Engineer: The target is an HPt domain-containing protein from Thermodesulfobacteriota: MVKWQREKLLQELEPEELNELLEIFYLSSKQLTEEIEKALSSGEIDTVREKAHSLKGACATIFLEEAHVLAFNLEKAVSLAEAQNLFKKLKKELKAFWQMLEKRSKDNDK

The starting design is a 73-residue minibinder: QDEFERWPAKFKDGRARRFFKRAIEEFKEKAKSGDEEERRKEKFKLMFVFQILSNFGGDEDDPEEFADLLLNF

In silico complex, binder last:
């Protein structure tokens, strides 16, 4: 289960405002993830660190705890192999969060 | 001219620009009519939104400049 402190955001934001910000996060985090994946396949570790830094900040500001930790560790990775392993975990965590958001937005049965 | 006016344009995403422009307008309205504690809360909210949107885009703009603008408002 994704650990997400949604209530901290609602202390400052109306639900409708939060939904709009999460749509922006969704699009931005997908773009950053694609850029990291591309940089990993090209061995461009500086780009991986740059994009991981951005994703770390994004996850921290919405209180997405595990993704924040994984992005922090990805930024600090010292080898391409370590970065690839951390990215795999980070992508899995983000995909789980994206699926949780999609489920909350509708939910009707089949 | 209005010191806030240039800041929404720094966001490349149109949704982010519209959201931030709307947030600035609401901040100005509430800061004008609120007491000192409410103004502080509205400054925090606007800075919070700025930080979220900036981190989504990976923009390297200096958040300290925007924070200074809010502190001096």
């Amino acid at each position: 289960m994704v650990k997400w402190q949604r209530e901290k955001l609602l202390q400052e934001l109306e639900p409708e405002e939060l939904n709009e910000l999460l749509e922006i996060f969704y699009l931005s985090s997908k773009q950053l993830t694609e850029e990291i994946e591309k940089a990993l396949s090209s061995g461009e570790i500086d780009t991986v660190r740059e994009k991981a830094h951005s994703l770390k900040g994004a996850c921290a500001t919405i209180f997405l705890e595990e993704a924040h930790v994984l992005a922090f560790n990805l930024e600090k990775a010292v080898s391409l192999a370590e970065a690839q392993n951390l990215f795999k975990k980070l992508k899995k965590e983000l995909k789980a969060f994206w699926q949780m958001l999609e489920k909350r937005s509708k939910d009707n049965d089949k | 001219q209005d010191e806030f006016e240039r800041w929404p344009a720094k966001f490349k995403d149109g949704r982010a620009r519209r959201f931030f422009k709307r947030a600035i307008e609401e901040f100005k309205e509430k800061a004008k009519s609120g007491d000192e504690e409410e103004r502080r809360k509205e400054k925090f909210k606007l800075m919070f939104v700025f930080q979220i949107l900036s981190n989504f885009g990976g923009d390297e703009d200096d958040p300290e400049e925007f924070a200074d603008l809010l502190l001096n408002f």

What does the site look like?

Analyst: It is mostly helical, with a hydrophobic patch around target Leu21, Ile24, Phe25 and Ile62, bordered by Glu12, Glu17, Glu20 and Glu23. The binder's second and third helices cover it with nonpolar side chains, while binder Arg15, Arg22 and Lys45 form salt bridges with the acidic border. All structures and effects here are computed from a predicted complex, not measured.

Engineer: For the first round, can you tell me whether Arg15Tyr improves or worsens binding?

Analyst: It is predicted to worsen it greatly. Arg15, on the binder's second helix, forms a salt bridge with target Glu23 and lies against Ile24 and Leu27. With tyrosine, the binder has no reliable placement. A rigid, neutral ring probably cannot replace a flexible chain with a charged tip. The starting design stays.

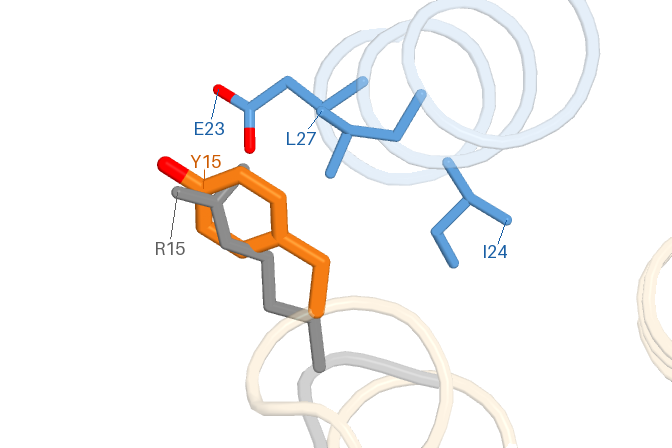
Arg15Tyr near target Glu23, Ile24 and Leu27, with the old side chain gray, the new one orange and target residues blue. Only one of the repeated predictions is pictured each time, with dashes for its possible hydrogen bonds; the description keeps to bonds found in a majority of the models.

Engineer: Does Glu26Arg reduce binding?

Analyst: Yes, the prediction is that it does. Glu26, on the second helix, sits near the like-charged target Glu17, and arginine turns that into a salt bridge with some packing. Binder Phe19 also gains target Ile24. However, binder Arg15 loses Ile24, Leu53 loses Leu21, and Phe56 loses its backbone hydrogen bond to target Ser28. Those losses may outweigh the better charge pairing, and Glu26 stays.

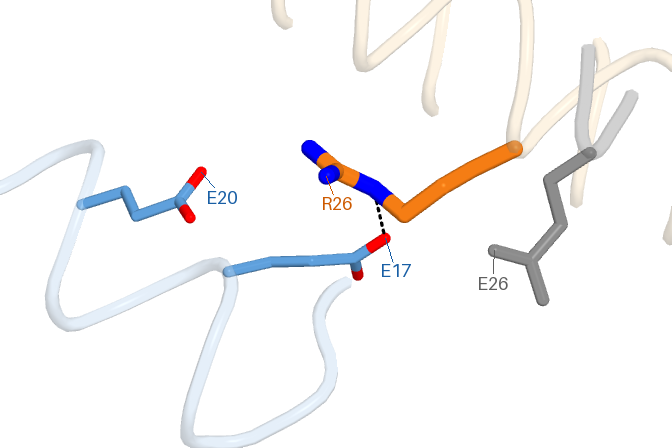
Glu26Arg with target Glu17 and Glu20.

Engineer: Should the Ala16Tyr variant bind worse than the best design so far?

Analyst: Yes, it is expected to bind far worse. Ala16, on the second helix, only grazes target Ile24, and the tyrosine variant yields no trustworthy complex. There may be too little room for a large ring, so alanine remains.

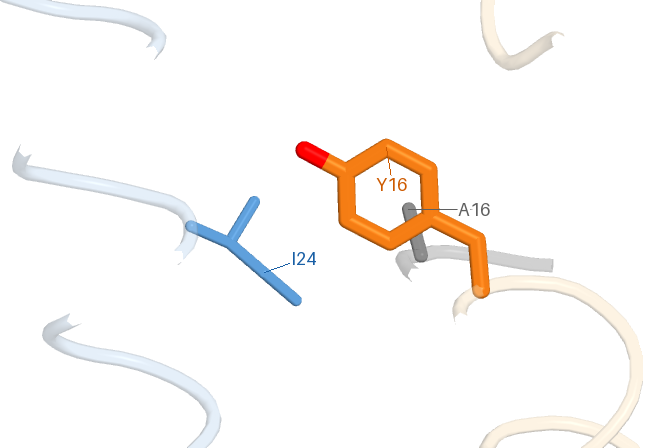
Ala16Tyr laid onto the earlier design's pose, with target Ile24.

Engineer: What's Phe56Leu likely to do to binding?

Analyst: Likely diminish it, according to the prediction. Phe56, on the binder's third helix, rests against target Ile24, Phe25, Ala58 and Ile62. Leucine keeps the first three and the backbone hydrogen bond to Ser28, but trades Ile62 for Leu21. Binder Phe44 also loses target Glu12. The smaller side chain seems to fill this patch less well, and phenylalanine is retained.

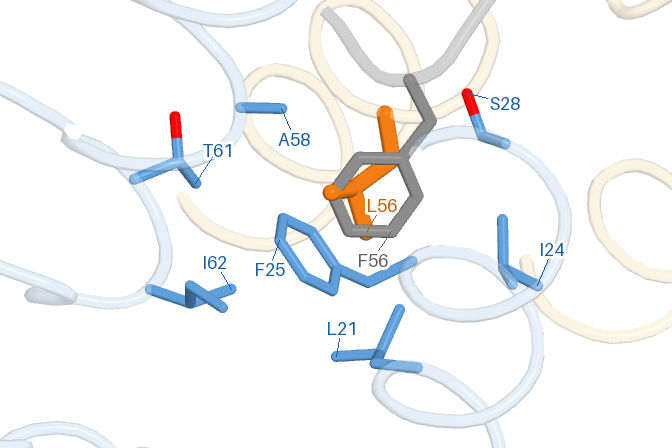
Phe56Leu among target Leu21, Ile24, Phe25, Ser28, Ala58 and Ile62.

Engineer: Estimate whether Ala23Leu improves, impairs or maintains binding.

Analyst: It improves predicted binding. Ala23, on the second helix, makes no consistent contact, whereas leucine reaches target Glu17. Binder Lys45 also gains contact with target Leu13. A glutamate has methylene groups that a nonpolar side chain can lean on, so leucine plausibly extends the packed surface. Leu23 is carried forward.

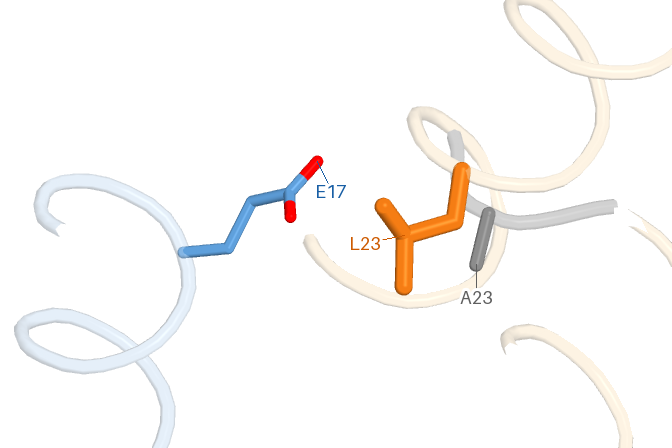
Ala23Leu beside target Glu17.

Engineer: With Leu23 in place, does Arg15Tyr improve or worsen binding?

Analyst: It again sharply worsens computed binding, and is dropped. In this design, Arg15 lies against target Ile24 and Leu27 without the salt bridge to Glu23, yet tyrosine still leaves the binder's position uncertain. That suggests arginine's shape or general charge matters beyond one ion pair.

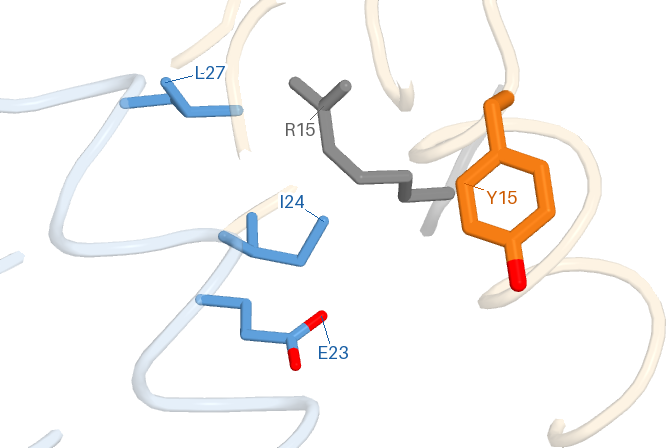
Arg15Tyr with target Glu23, Ile24 and Leu27.

Engineer: Does Leu53Gln reduce binding?

Analyst: Yes, a large reduction is predicted. Leu53, on the third helix, touches target Leu21 and Ile24, and with glutamine no convincing arrangement emerges. Burying an amide against those hydrocarbon side chains would probably cost it hydrogen bonds to water without replacing them. Leucine stays.

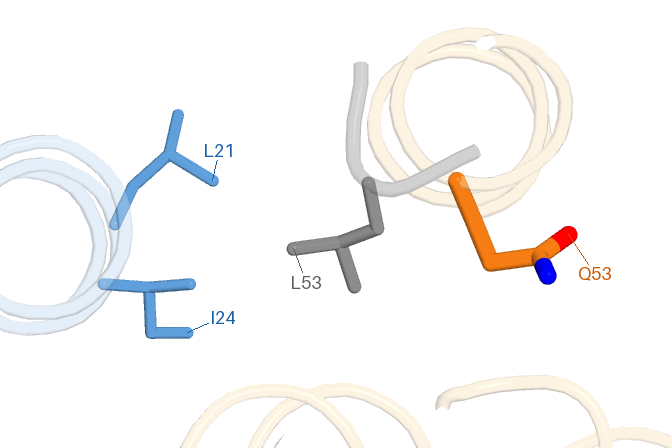
Leu53Gln laid onto the earlier design's pose, with target Leu21 and Ile24.

Engineer: Should the Arg15Asn variant bind worse than the best design so far?

Analyst: Yes, far worse in the prediction. Arginine's contacts with target Ile24 and Leu27 give way to a complex too uncertain to interpret. Asparagine is short and neutral, so it presumably lacks the reach. Since tyrosine also fares badly, the position appears to favor arginine's combination of length, flexibility and charge, and Arg15 is kept.

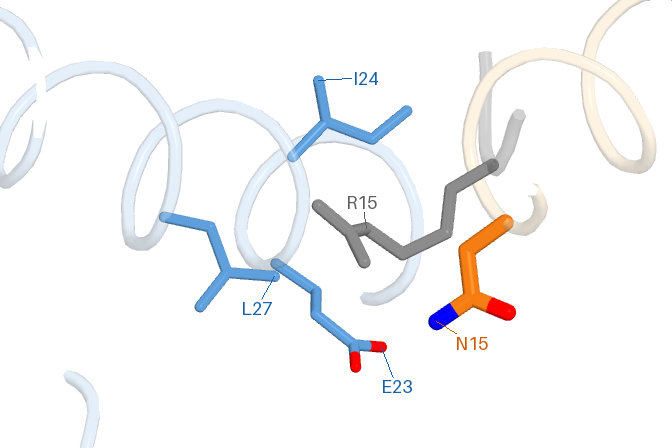
Arg15Asn with target Glu23, Ile24 and Leu27.

Engineer: What's Ile52Gln likely to do?

Analyst: It is expected to diminish binding severely. Ile52, on the third helix, sits against target Leu21 and Thr61, and the glutamine variant cannot be placed dependably. As at neighboring position 53, a polar amide seems poorly suited to the hydrophobic patch. The substitution is discarded.

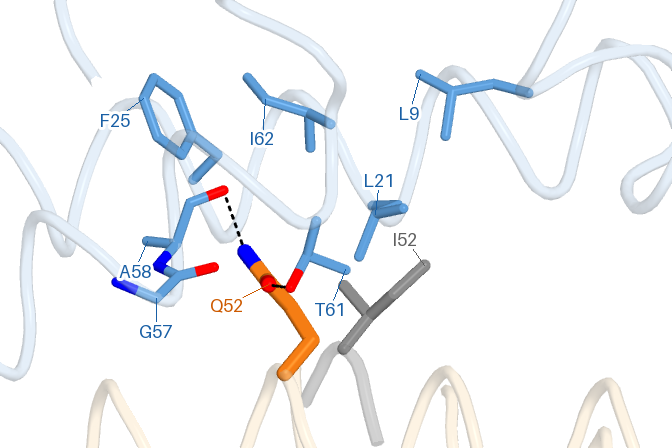
Ile52Gln among target Leu21, Phe25, Thr61 and Ile62.

Engineer: Estimate whether Asp13Pro improves, impairs or maintains binding.

Analyst: It strongly impairs modelled binding. Asp13 lies in the binder loop before the second helix and only brushes target Ile24, so its contacts don't explain why the proline variant has no clear placement. Proline restricts the backbone and removes an amide hydrogen, which might disturb the turn leading to Arg15. Aspartate remains.

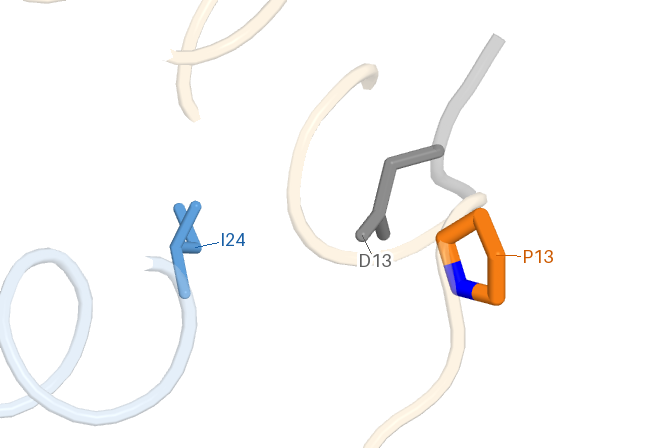
Asp13Pro near target Ile24.

Engineer: Can you tell me whether Phe56Met improves or worsens binding?

Analyst: It worsens predicted binding. In the best design so far, Phe56 meets target Leu21, Ile24, Phe25, Ala58 and Ile62. Methionine keeps only Ile24, Phe25 and the backbone hydrogen bond to Ser28. Binder Leu53 also loses target Leu21, and binder Asn55 loses target Thr61. Like leucine, methionine is hydrophobic, so the ring's broad shape is probably what is missing. Phe56 stays.

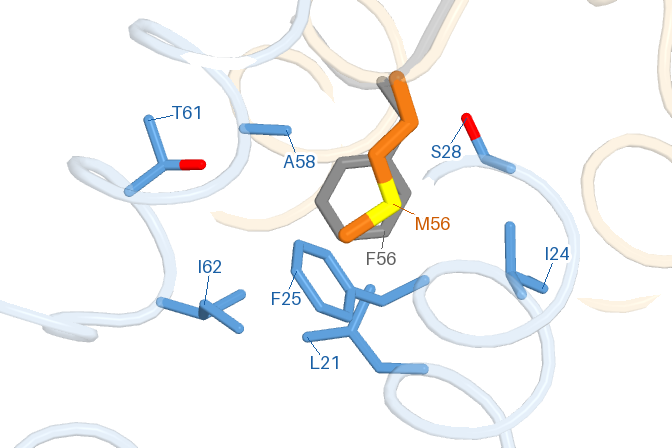
Phe56Met among target Leu21, Ile24, Phe25, Ser28, Ala58 and Ile62.

Engineer: Does Ile52Phe reduce binding?

Analyst: No, it is predicted to increase it greatly. Phenylalanine keeps isoleucine's contacts with target Leu21 and Thr61 and adds Ile24, Phe25 and Ile62. The ring apparently fills hydrophobic space that isoleucine leaves open.

Its neighbors adjust too. Binder Phe48 gains target Thr61, and binder Asn55 gains hydrogen bonds from its own backbone to target Ser54 and to the backbone of target Gly57. Asn55 gives up Thr61, while binder Leu53 and Phe56 lose target Leu21, but the gains seem to dominate. Phe52 joins Leu23 in the best design so far.

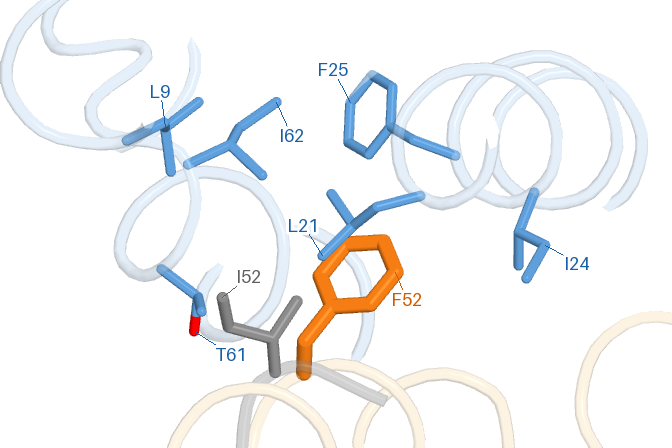
Ile52Phe among target Leu21, Ile24, Phe25, Thr61 and Ile62.

Engineer: Should the Lys45Arg variant bind worse than that design?

Analyst: Yes, it is expected to bind worse. Lys45, on the third helix, lies against target Leu13 and Glu17 and forms a salt bridge with the latter. Arginine does all the same things, so the contacts don't explain the decline. Lysine is retained.

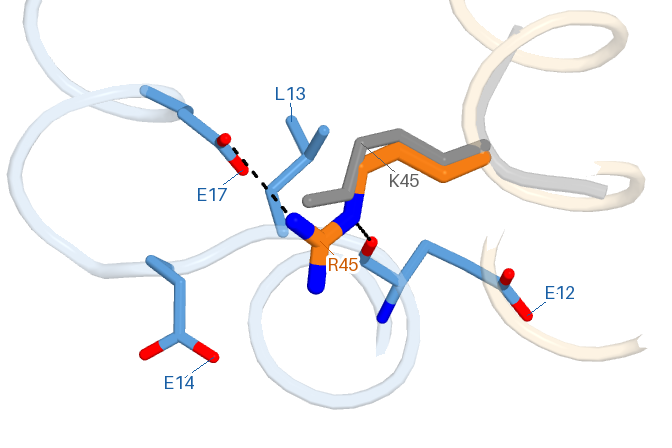
Lys45Arg with target Glu12, Leu13, Glu14 and Glu17.

Engineer: What's Glu26Lys likely to do to binding?

Analyst: Likely nothing, as the prediction is about the same. Lysine replaces the like-charge pairing with target Glu17 by a salt bridge. As with arginine here, the new bridge brings no net benefit, perhaps because water screens the charges or because binder Lys45 already pairs with Glu17. Glu26 stays.

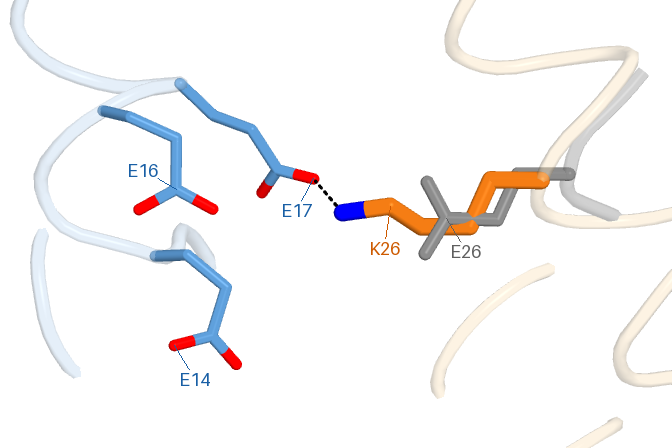
Glu26Lys with target Glu14, Glu16 and Glu17.

Engineer: Estimate whether Phe56Trp improves, impairs or maintains binding.

Analyst: It heavily impairs computed binding. Phe56 now nestles among target Ile24, Phe25, Ser28, Leu32 and Ala58, and tryptophan leaves no credible docked structure. Its double ring may be too large, especially near binder Phe52. Together with leucine and methionine, this suggests a close fit for phenylalanine, which is kept.

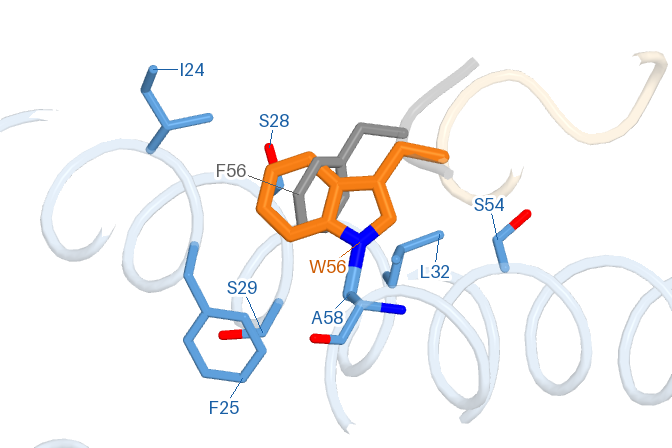
Phe56Trp among target Ile24, Phe25, Ser28, Leu32 and Ala58.

Engineer: Can you tell me whether Phe52Met improves or worsens binding?

Analyst: It is predicted to worsen it greatly. Methionine holds target Leu21 and Thr61 but loses Ile24, Phe25 and Ile62, the very contacts phenylalanine adds over isoleucine. That supports the inference that the ring's breadth is what helps, and Phe52 remains.

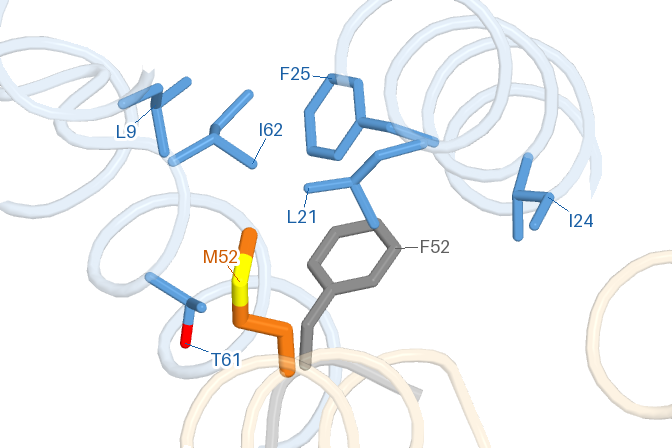
Phe52Met among target Leu21, Ile24, Phe25, Thr61 and Ile62.

Engineer: Which design is best overall?

Analyst: The one carrying Ala23Leu and Ile52Phe, which has a confidently modelled interface and is predicted to bind far better than the start: QDEFERWPAKFKDGRARRFFKRLIEEFKEKAKSGDEEERRKEKFKLMFVFQFLSNFGGDEDDPEEFADLLLNF

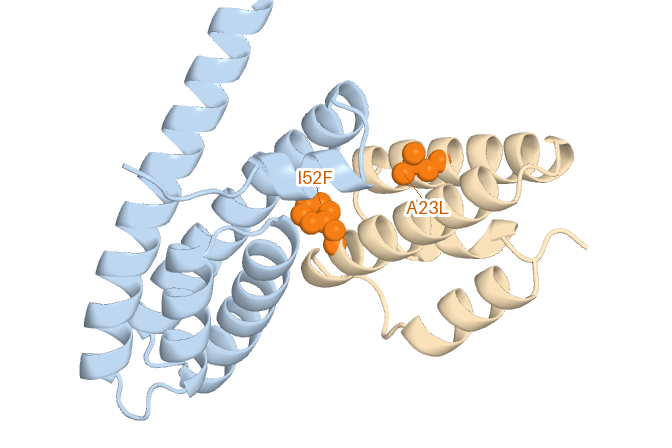
The whole final complex, with the target pale blue, the binder pale orange, and binder Leu23 and Phe52 as orange spheres.

Engineer: What does this target want from a binder?

Analyst: The predictions favor a hydrophobic center on the binder's third helix. Phenylalanines at 52 and 56 cover the patch around target Ile24 and Phe25, with nonpolar Leu53 alongside. At the edges, they favor a long, positive arginine at 15 near target Glu23 and Leu27, plus leucine at 23 and lysine at 45 against target Glu17. Binder Phe19 and Phe48 add packing, Arg22 a salt bridge and Asn55 hydrogen bonds, although no round tests them.

The predictions disfavor glutamine at 52 or 53, methionine in place of either central ring, and leucine or tryptophan at 56. They also go against tyrosine or asparagine at 15, tyrosine at 16, proline at 13 and arginine at 45. Reversing the charge at 26 is neutral at best. Both predicted gains come from larger nonpolar side chains that reach more of the target's surface.